Designing a minibinder against ribosomal protein L22 like 1

The target is ribosomal protein L22 like 1, a paralog of the large-subunit protein L22. The site joins a helix-and-loop stretch, a second loop, and a strand leading toward the acidic tail. The binder has 76 residues and meets it with two helices. All structures here are computed models, so every binding outcome is a prediction and not a measurement.

Target sequence: MAPQKDKKPKKSTWKFNLDFTHPIEDGIFDSGNFEQFLREKVKVNGKTGNLGNVVHIECFKNKITVVSEKQFSKRYLKYLTKKYLKKNNLRDWLRVVASDKETYELRYFQISQDEDGSESED

Starting binder: GLEKYEKEKRRLKREFNNIIRELQKVRKKIRELAEEGGDEKEYRMQKRIRKRLVRKLLRVLKRHVKVKKEEERALQ

A model of the two together, with the target as the first chain:
């Protein structure tokens, strides 16, 4: 009699897209460094050294796809991305914007032109 | 005295905005030249301009970090 704790083939992959085209193309955002950051920060049962087993990161044409074999929410991915931006001093310049249900974008943070306060010098 | 730090941060954000606006124009030109098979000389020129703008952008980001650290030190 073989113990069978296997066969529960529930759909156990979570896939999200990170469309970071412009910041990566401009060299402001390092996708390789971000991949390493994710591998270090995503916890798998509280254990390190299990590289690539749970989270796979694929870069293709300035788009990053994150595939997880464990439950991994879109919100958690946003949190980790914001944490990375803060650590790398990019939080003031880049916003994480949801572009659809499974996709985030990074956009440059632009300030309205009508805020000038120019009369301050005198 | 913390007003000098806020003033410099505002200046840097204005410079950032100007650079991003120019980057958007240059990207559009590069895309158009690539799609139309346009002048190779102009294509290379636009790419050089983009590289220069990115360098300016990186300097703005670096300076902003420095200003924030100076401000933190002054608040201690």
């Amino acid at each position: 009699m073989a113990p069978q704790k296997d066969k529960k083939p529930k759909k156990s992959t979570w896939k999200f897209n990170l469309d970071f085209t412009h910041p990566i193309e401009d060299g402001i955002f390092d996708s390789g460094n971000f991949e390493q950051f994710l591998r270090e920060k995503v916890k798998v049962n509280g254990k390190t050294g299990n590289l690539g087993n749970v989270v796979h990161i694929e870069c293709f044409k300035n788009k990053i796809t994150v595939v997880s074999e464990k439950q991994f929410s879109k919100r958690y991915l946003k949190y980790l991305t914001k944490k990375y931006l803060k650590k790398n001093n990019l939080r003031d310049w880049l916003r994480v914007v949801a572009s659809d249900k499974e996709t985030y974008e990074l956009r440059y943070f632009q300030i309205s032109q009508d805020e000038d306060g120019s009369e301050s010098e005198d | 005295g913390l007003e000098k730090y806020e003033k410099e941060k505002r200046r840097l954000k204005r410079e950032f905005n100007n650079i991003i606006r120019e980057l958007q124009k240059v990207r559009k030109k590069i895309r158009e030249l690539a799609e139309e098979g346009g002048d190779e000389k102009e294509y290379r020129m636009q790419k050089r301009i983009r590289k220069r703008l990115v360098r300016k952008l990186l300097r703005v980001l670096k300076r902003h970090v420095k200003v924030k650290k100076e401000e933190e030190r002054a608040l201690q």

At the start, the binder's first helix runs past the target's Trp93, Tyr108, Gln110 and Ile111 to His22 and Asp26. Its second helix faces the target's Asp26, Ile28, Asn89, Asp92, Trp93 and Tyr108. Below, target residues are marked as such, and all others are the binder's. Each mutant is built on, and compared with, the best design so far.

1. What does Leu57Met/Leu58Lys/Leu61Met/Val65Leu do? The old side chains touch the target's Ile28 and Tyr108 (Leu57), Ile28 (Leu58), Trp93 (Leu61) and Asn89 (Val65). Predicted binding is improved, and all four substitutions are kept. Those contacts persist, while Met61 also reaches target Ile28 and Lys58 hydrogen-bonds to the backbone of target Asp26. Flexible methionines may fit this nonpolar patch more closely, though no substitution is tested alone.

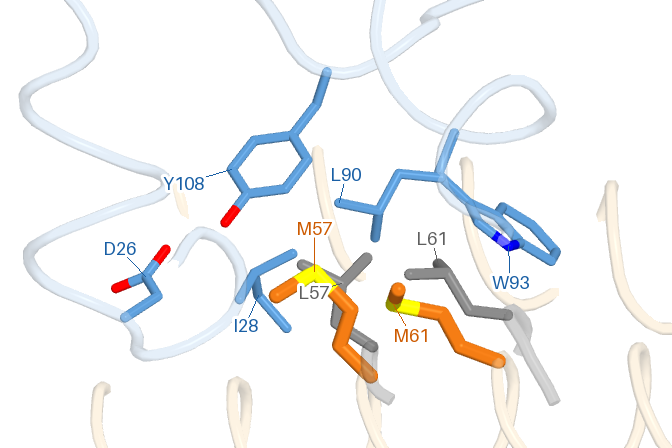
Leu61Met and Leu57Met near target Ile28, Trp93 and Tyr108, with old side chains gray, new ones orange and target residues blue. These views use one predicted model apiece and draw its polar contacts as dashes; only those that persist from model to model count as bonds in the text.

2. In the first helix, Lys13 rests on target Trp93 and Val20's predecessor, Ile20, on target Tyr108 and Gln110, while Val54 in the second meets target Asp26. How does Lys13Phe/Ile20Val/Val54Ile fare? Predicted affinity rises, making this the best design so far. Phe13 touches both Trp93 and Phe109 of the target, plausibly a good match of aromatic rings. Val20 and Ile54 keep their partners, and Arg50 now engages target Glu25 and Asp26.

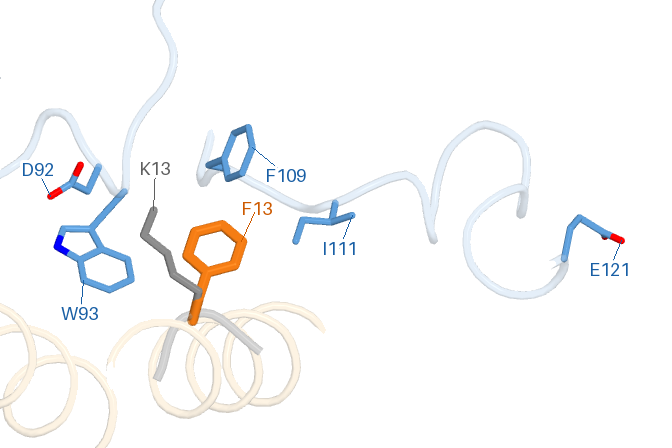
Lys13Phe beside target Trp93 and Phe109.

3. Asn17 touches target Gln110 and hydrogen-bonds to the target's Ile111 backbone, Val20 lies on target Tyr108 and Gln110, and Arg50 forms a salt bridge with target Asp26. What follows from Asn17Phe/Val20Gln/Arg50Asn? The mutant is a poorer predicted binder. Phe17 rests on target Phe109 and Ile111 without the hydrogen bond, Gln20 keeps only target Tyr108, and Asn50 has no stable partner. The added packing probably cannot repay the lost polar contacts.

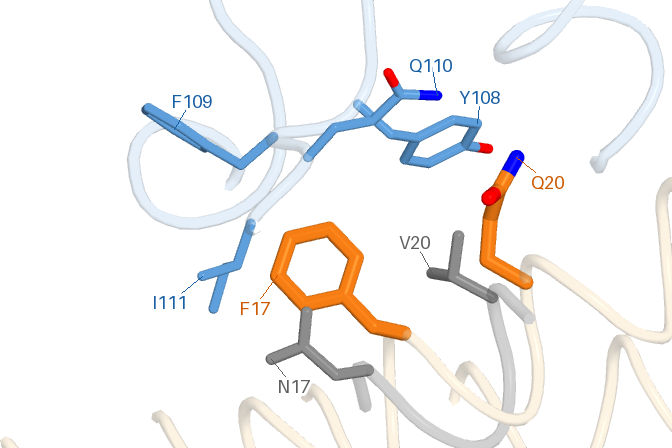
Asn17Phe and Val20Gln near target Tyr108, Phe109, Gln110 and Ile111.

4. What about Phe16Ala/Arg21Asp/Leu23Ile? Phe16 spans target Trp93 and Tyr108, whereas Arg21 and Leu23 only graze the target. Predicted binding is reduced. Asp21 and Ile23 remain marginal, and Ala16 reaches only target Trp93, so a gap left by the missing ring is a likely cause.

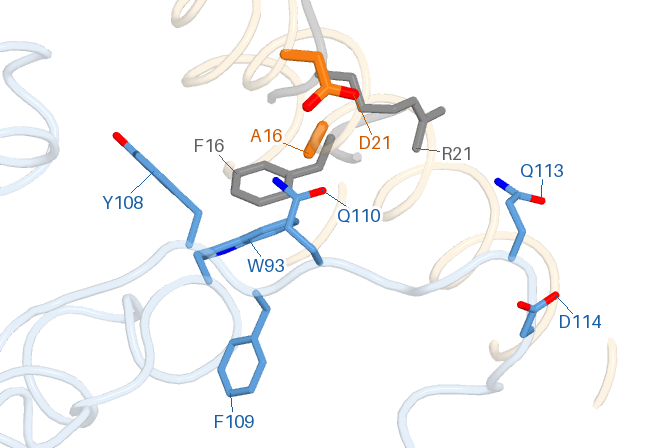
Phe16Ala and Arg21Asp with target Trp93, Tyr108 and Gln110.

5. Met57 lies against target Ile28 and Tyr108, Asn17 bonds to the target's Ile111 backbone, and Arg21 is peripheral. Does Asn17His/Arg21Leu/Met57Arg help? Predicted affinity falls sharply, and the binder shifts on the target. His17 retains the backbone bond and Leu21 makes no lasting contact. Arg57 leaves target Ile28 for a salt bridge to target Asp26 and a hydrogen bond to target Tyr108, suggesting that a charge is a poor trade for nonpolar packing here.

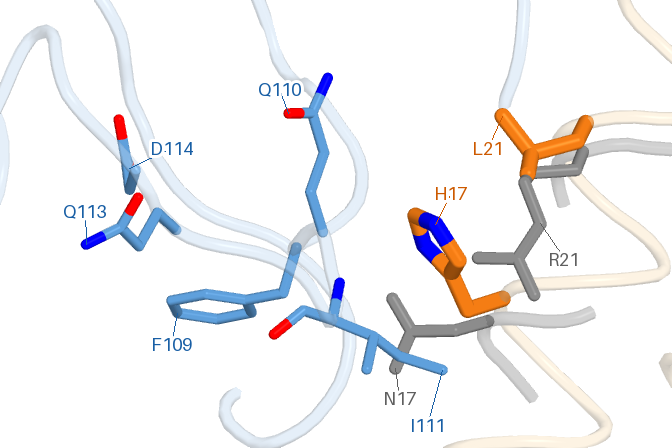
Asn17His and Arg21Leu near target Gln110, Ile111 and Gln113.

6. How does Phe13Tyr/Gln24Lys/Ile54Tyr compare? Phe13 sits on target Trp93 and Phe109, Gln24 hydrogen-bonds to target Gln110, and Ile54 touches target Asp26. Predicted binding is much weaker. The tyrosines gain backbone hydrogen bonds, Tyr13 to target Asp92 and Tyr54 to target Gly27. However, Tyr13 loses target Phe109, Lys24 loses its bond, and Arg50 releases target Asp26, perhaps displaced by the bulk of Tyr54.

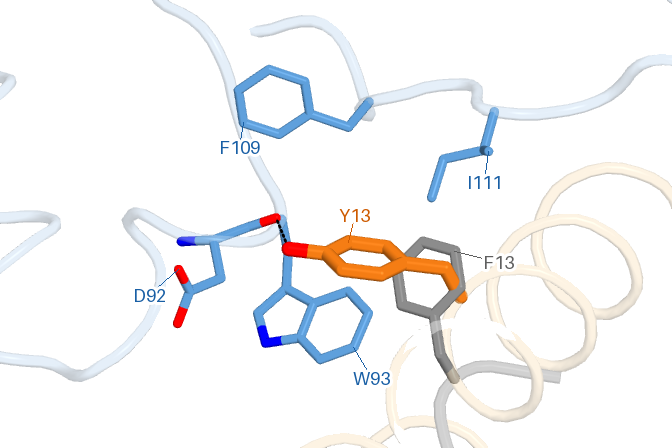
Phe13Tyr among target Asp92, Trp93, Phe109 and Ile111.

7. Phe13 and Met57 cover nonpolar parts of the target, Arg27 meets target His22 and Asp26, and Leu65 touches target Asn89. What happens with Phe13Ser/Arg27Met/Met57Lys/Leu65Asn? This is a far poorer predicted binder, and it cannot be placed reliably on the target. No new contacts can be read, but losing three nonpolar side chains and a salt bridge together is plausibly too much.

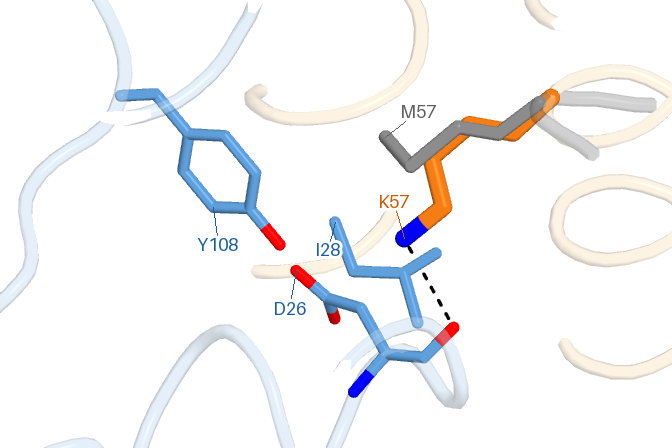
The Met57Lys position with target Asp26, Ile28 and Tyr108.

8. What is the effect of the acidic Asn17Glu/Gln24Glu/Lys62Glu/His64Glu? Asn17 and Gln24 hydrogen-bond to target Ile111 and Gln110 respectively, His64 touches target Trp93, and Lys62 has no regular partner. Predicted binding is essentially unchanged, and the mutant is not adopted. Both hydrogen bonds vanish and Glu64 approaches the like-charged target Asp92, while Val60 gains target Trp93. The contacts do not readily explain this tolerance.

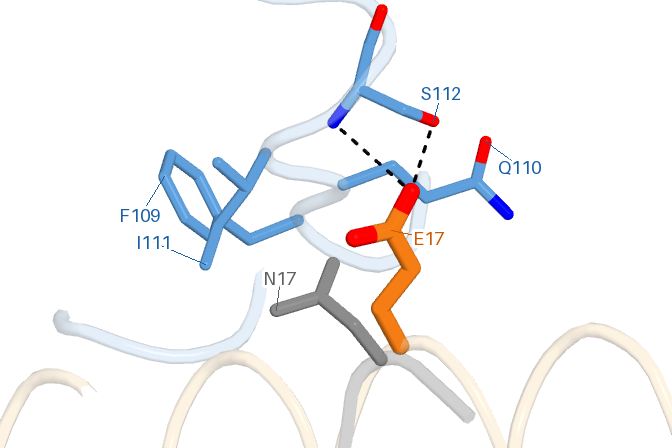
Asn17Glu near target Gln110 and Ile111.

9. Met57 and Lys58 both touch target Ile28, and His64 touches target Trp93. How does the more hydrophobic Met57Ile/Lys58Leu/His64Ile perform? Predicted binding is greatly reduced, with no trustworthy model of the complex. Leu58 was present in the starting design, so suspicion falls more on the two isoleucines, whose branching near the backbone may fit poorly.

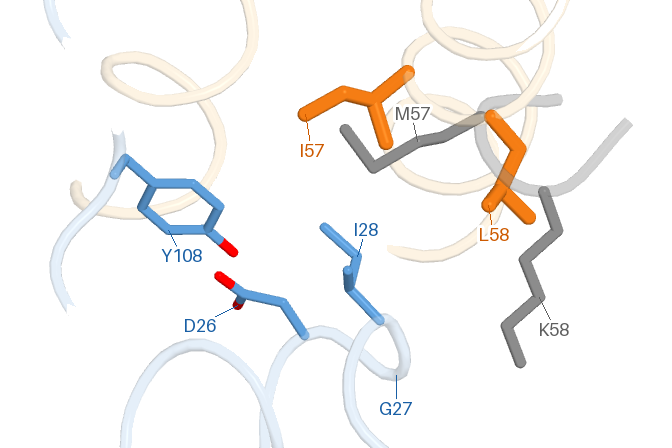
The Met57Ile and Lys58Leu positions with target Asp26, Ile28 and Tyr108.

10. What comes of Phe16Leu/Arg21Gln/Met61Leu? Phe16 and Met61 share target Trp93 and also reach target Tyr108 and Ile28 respectively, while Arg21 is at the fringe. Predicted affinity falls steeply. Leu61 keeps both partners and Gln21 has none. Leu16, like alanine before it, misses target Tyr108, and Val20 and Gln24 lose target Gln110, so the first helix probably sits less well.

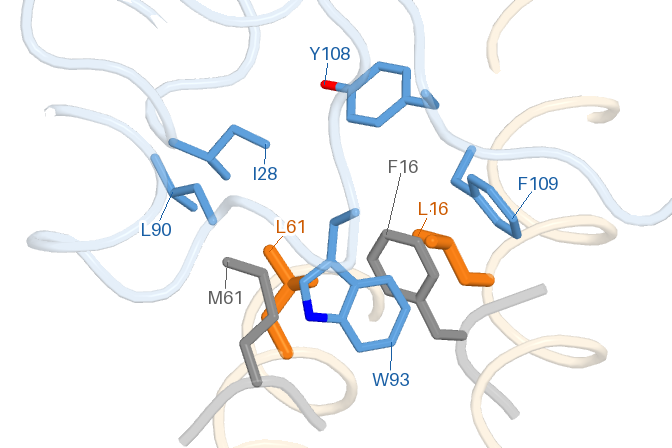
Met61Leu and Phe16Leu near target Ile28, Trp93 and Tyr108.

11. Phe16 bridges target Trp93 and Tyr108, Arg27 pairs with target Asp26, and Lys58 rests on target Ile28. Is Phe16Met/Arg27Tyr/Lys58Tyr an advance? Predicted binding is weaker. Tyr27 hydrogen-bonds to target Glu25 and Asp26, and Tyr58 to the target's Gly27 backbone. These gains apparently do not offset Met16 missing target Tyr108 and the loss of both salt bridges to target Asp26.

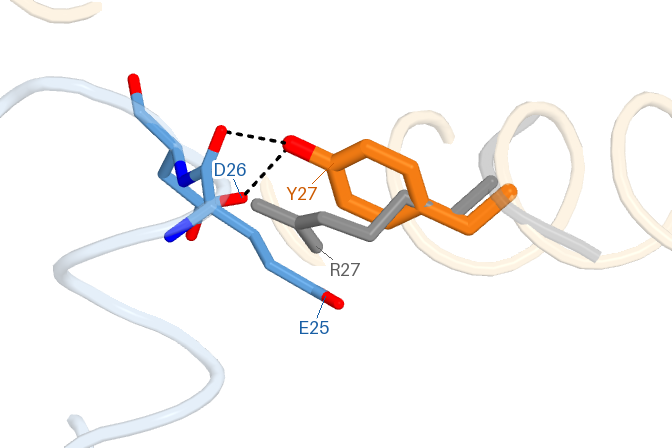
Arg27Tyr by target Glu25 and Asp26, with the old binder overlaid on the new pose.

12. How about Phe13Met/Arg27Glu/Ile54Tyr? Phe13 covers target Trp93 and Phe109, and Arg27 and Ile54 both contact target Asp26. The mutant is a much poorer predicted binder. Met13 keeps its partners and adds target Ile111, but Glu27, Tyr54 and Arg50 are all out of contact with target Asp26. Placing an acid near this acidic loop, along with a bulky ring, is the likelier problem.

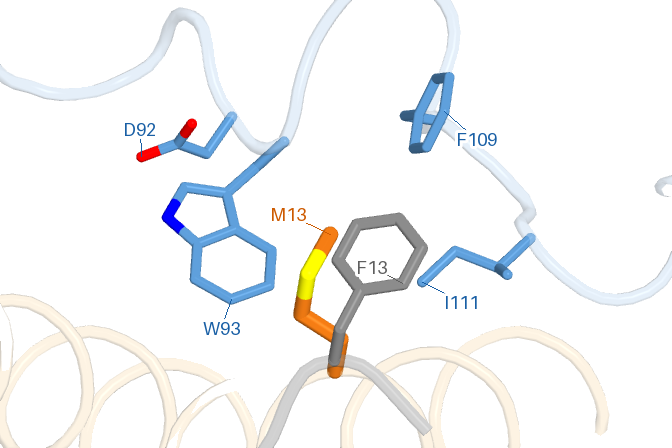
Phe13Met with target Trp93, Phe109 and Ile111.

13. What does Phe13Trp/Val20Thr/Arg50Ser bring? It replaces the ring on target Trp93 and Phe109, the valine on target Tyr108 and Gln110, and a salt bridge to target Asp26. Predicted binding is reduced. Thr20 gains a hydrogen bond to target Gln110, but Trp13 slips off target Trp93 and Ser50 makes no steady contact. Either loss could be responsible.

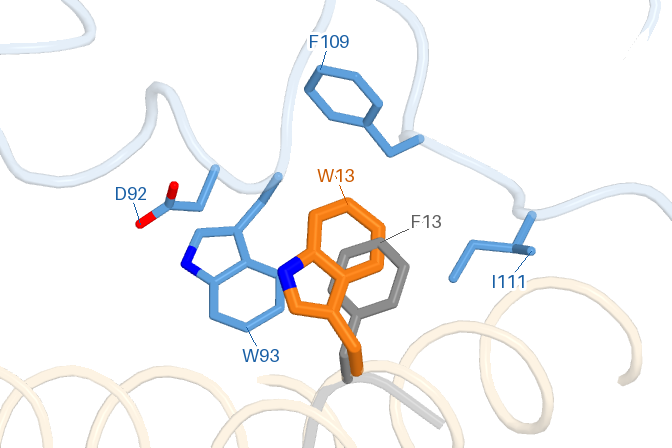
Phe13Trp among target Asp92, Trp93, Phe109 and Ile111.

14. And Phe13Trp/Gln24Asn/Arg50Gln, which alters the same ring and salt bridge along with the hydrogen bond to target Gln110? Predicted affinity falls. Here Trp13 holds both target Trp93 and Phe109, while the shorter Asn24 and Gln50 merely brush their partners. The loss of a firm contact between position 50 and target Asp26, shared with the previous mutant, may matter.

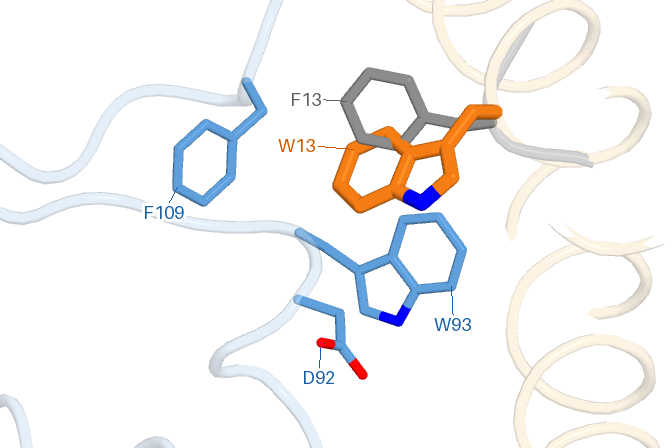
Phe13Trp near target Trp93 and Phe109, with the old binder overlaid on the new pose.

15. Lys7 has no stable target partner, Asn17 bonds to the target's Ile111 backbone, and Arg50 engages target Glu25 and Asp26. What does Lys7Arg/Asn17Asp/Arg50His do? Predicted binding is stronger, and all three substitutions are carried forward. Arg7 stays free, Asp17 keeps the backbone bond and rests against target Ile111, and His50 both touches and hydrogen-bonds to target Asp26. A close polar fit at position 50 seems able to replace the salt bridge.

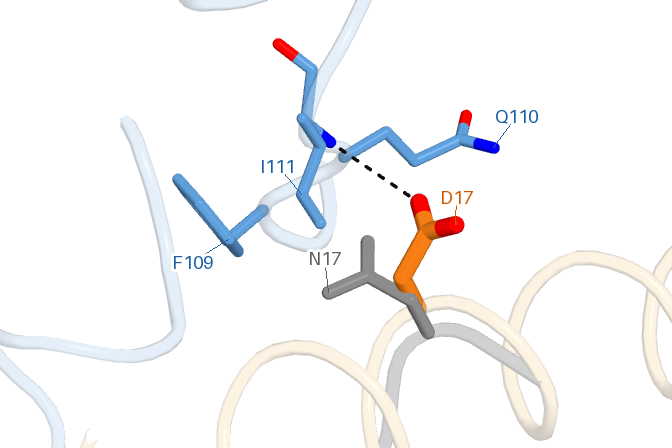
Asn17Asp beside target Gln110 and Ile111.

16. Phe13 and Phe16 now both touch target Trp93 and Phe109, and Phe16 and Val20 share target Tyr108. How does Phe13Lys/Phe16Asn/Val20Phe fare? Predicted binding is far weaker. Phe20 reaches target Trp93 and Tyr108, and Lys13 bonds to the target's Asp92 backbone, but neither Lys13 nor Asn16 touches target Phe109. One relocated ring apparently cannot stand in for two.

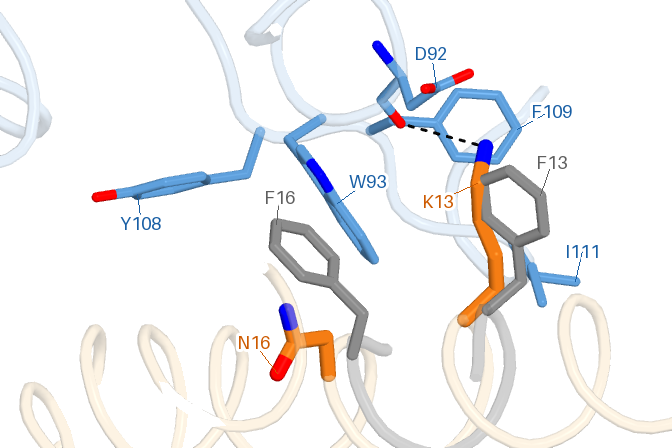
Phe13Lys and Phe16Asn near target Asp92, Trp93, Tyr108 and Phe109.

17. What happens with Asp17Trp/Gln24Tyr/Leu65Thr? Asp17 and Gln24 hydrogen-bond to target Ile111 and Gln110 respectively, and Leu65 lies on target Asn89. The mutant is a poorer predicted binder. Trp17 only packs against target Ile111, Tyr24 finds no partner, and Thr65 scarcely reaches target Asn89. Phe13 also loses target Phe109, so the large rings may disturb neighboring contacts.

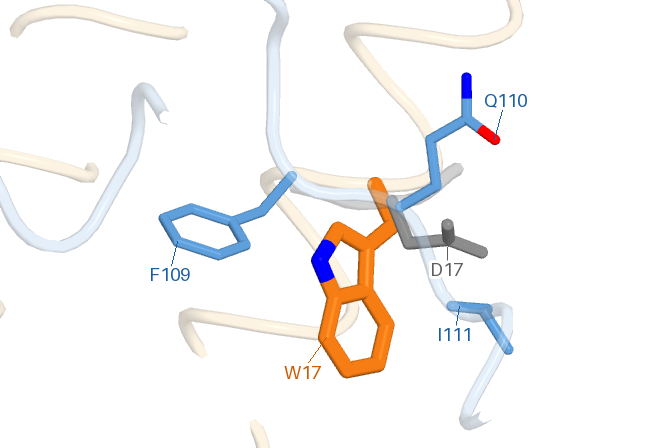
Asp17Trp with target Phe109, Gln110 and Ile111.

18. Asp17 bonds to target Ile111, His50 bonds to target Asp26, Leu65 touches target Asn89, and Asn18 is free. Does Asp17Asn/Asn18Arg/His50Arg/Leu65Val, which restores three starting residues, change anything? Predicted affinity falls. The restored residues resume their earlier contacts, and Arg18 makes none. This is consistent with a preference for Asp17, His50 or Leu65, but the contacts do not show which.

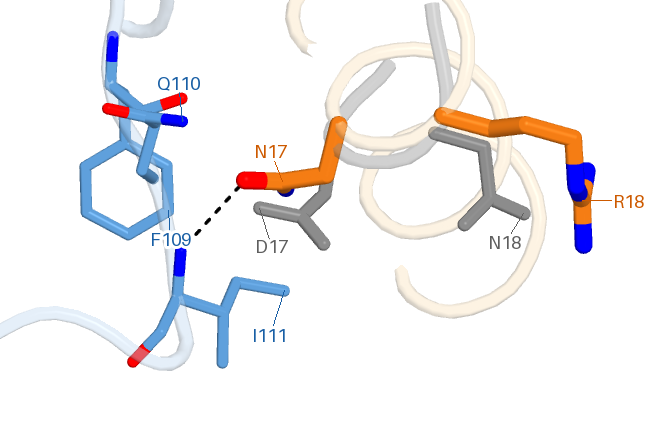
Asp17Asn and Asn18Arg near target Gln110 and Ile111.

19. What of Phe16Tyr/Ile54Val/Leu65Lys/Lys68Ser? Phe16 touches target Trp93, Tyr108 and Phe109, Ile54 target Asp26, and Leu65 target Asn89, while Lys68 forms a salt bridge with target Asp92. Predicted binding is reduced. Tyr16 adds hydrogen bonds to the backbone of target Trp93 and Phe109, and Val54 and Lys65 keep their partners. Ser68 loses the salt bridge, a possible cause, though burying the tyrosine hydroxyl may also cost something.

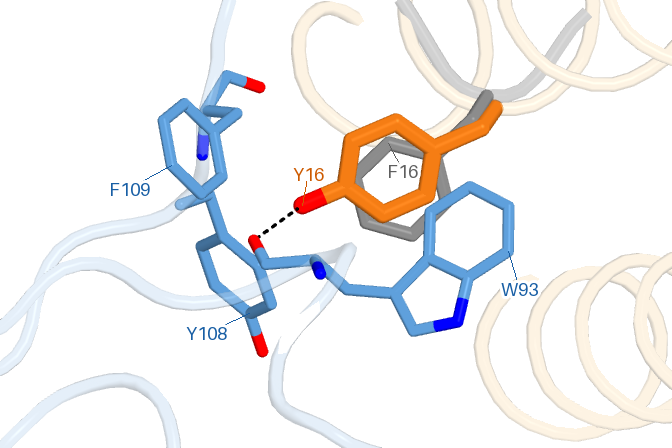
Phe16Tyr with target Trp93, Tyr108 and Phe109.

The best design overall is mutant 15, which also carries the substitutions of mutants 1 and 2. It is a far better predicted binder than the starting design, and its interface is modeled with confidence.

Final binder: GLEKYEREKRRLFREFDNIVRELQKVRKKIRELAEEGGDEKEYRMQKRIHKRLIRKMKRVMKRHLKVKKEEERALQ

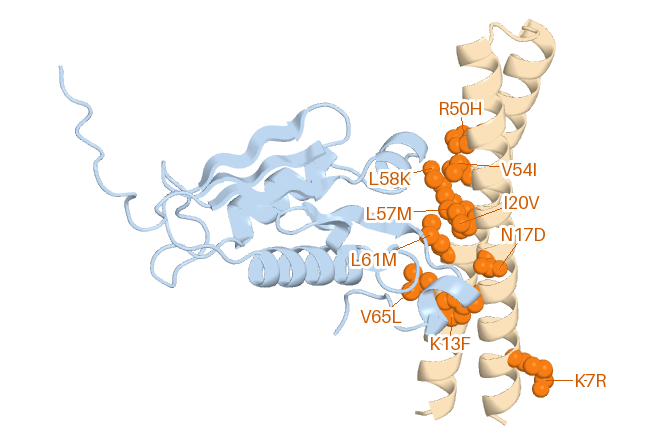
The final complex, with the target pale blue, the binder pale orange, and side chains that differ from the start shown as orange spheres.

Because substitutions always come in groups, the preferences at single positions are inferences. The predictions favor a nonpolar core on the target's Ile28, Trp93, Tyr108 and Phe109: phenylalanines at binder positions 13 and 16, a compact valine at 20, and flexible methionines at 57 and 61. Around the core, they favor polar partners: Asp17 for the target's Ile111 backbone, Arg27 and His50 for target Asp26, and Lys68 for target Asp92. Ile54, Lys58 and Leu65 complete the packing along the second helix. Gln24 bonds to target Gln110, although that bond can be lost without an overall predicted penalty.

The predictions disfavor mutants that remove the ring at 16, put a charge or isoleucine at 57, crowd 54 with tyrosine, place large rings at 17, or take 27 or 50 away from target Asp26. Extra hydrogen bonds do not rescue the modeled binding when core packing or contacts with the target's acidic residues are given up.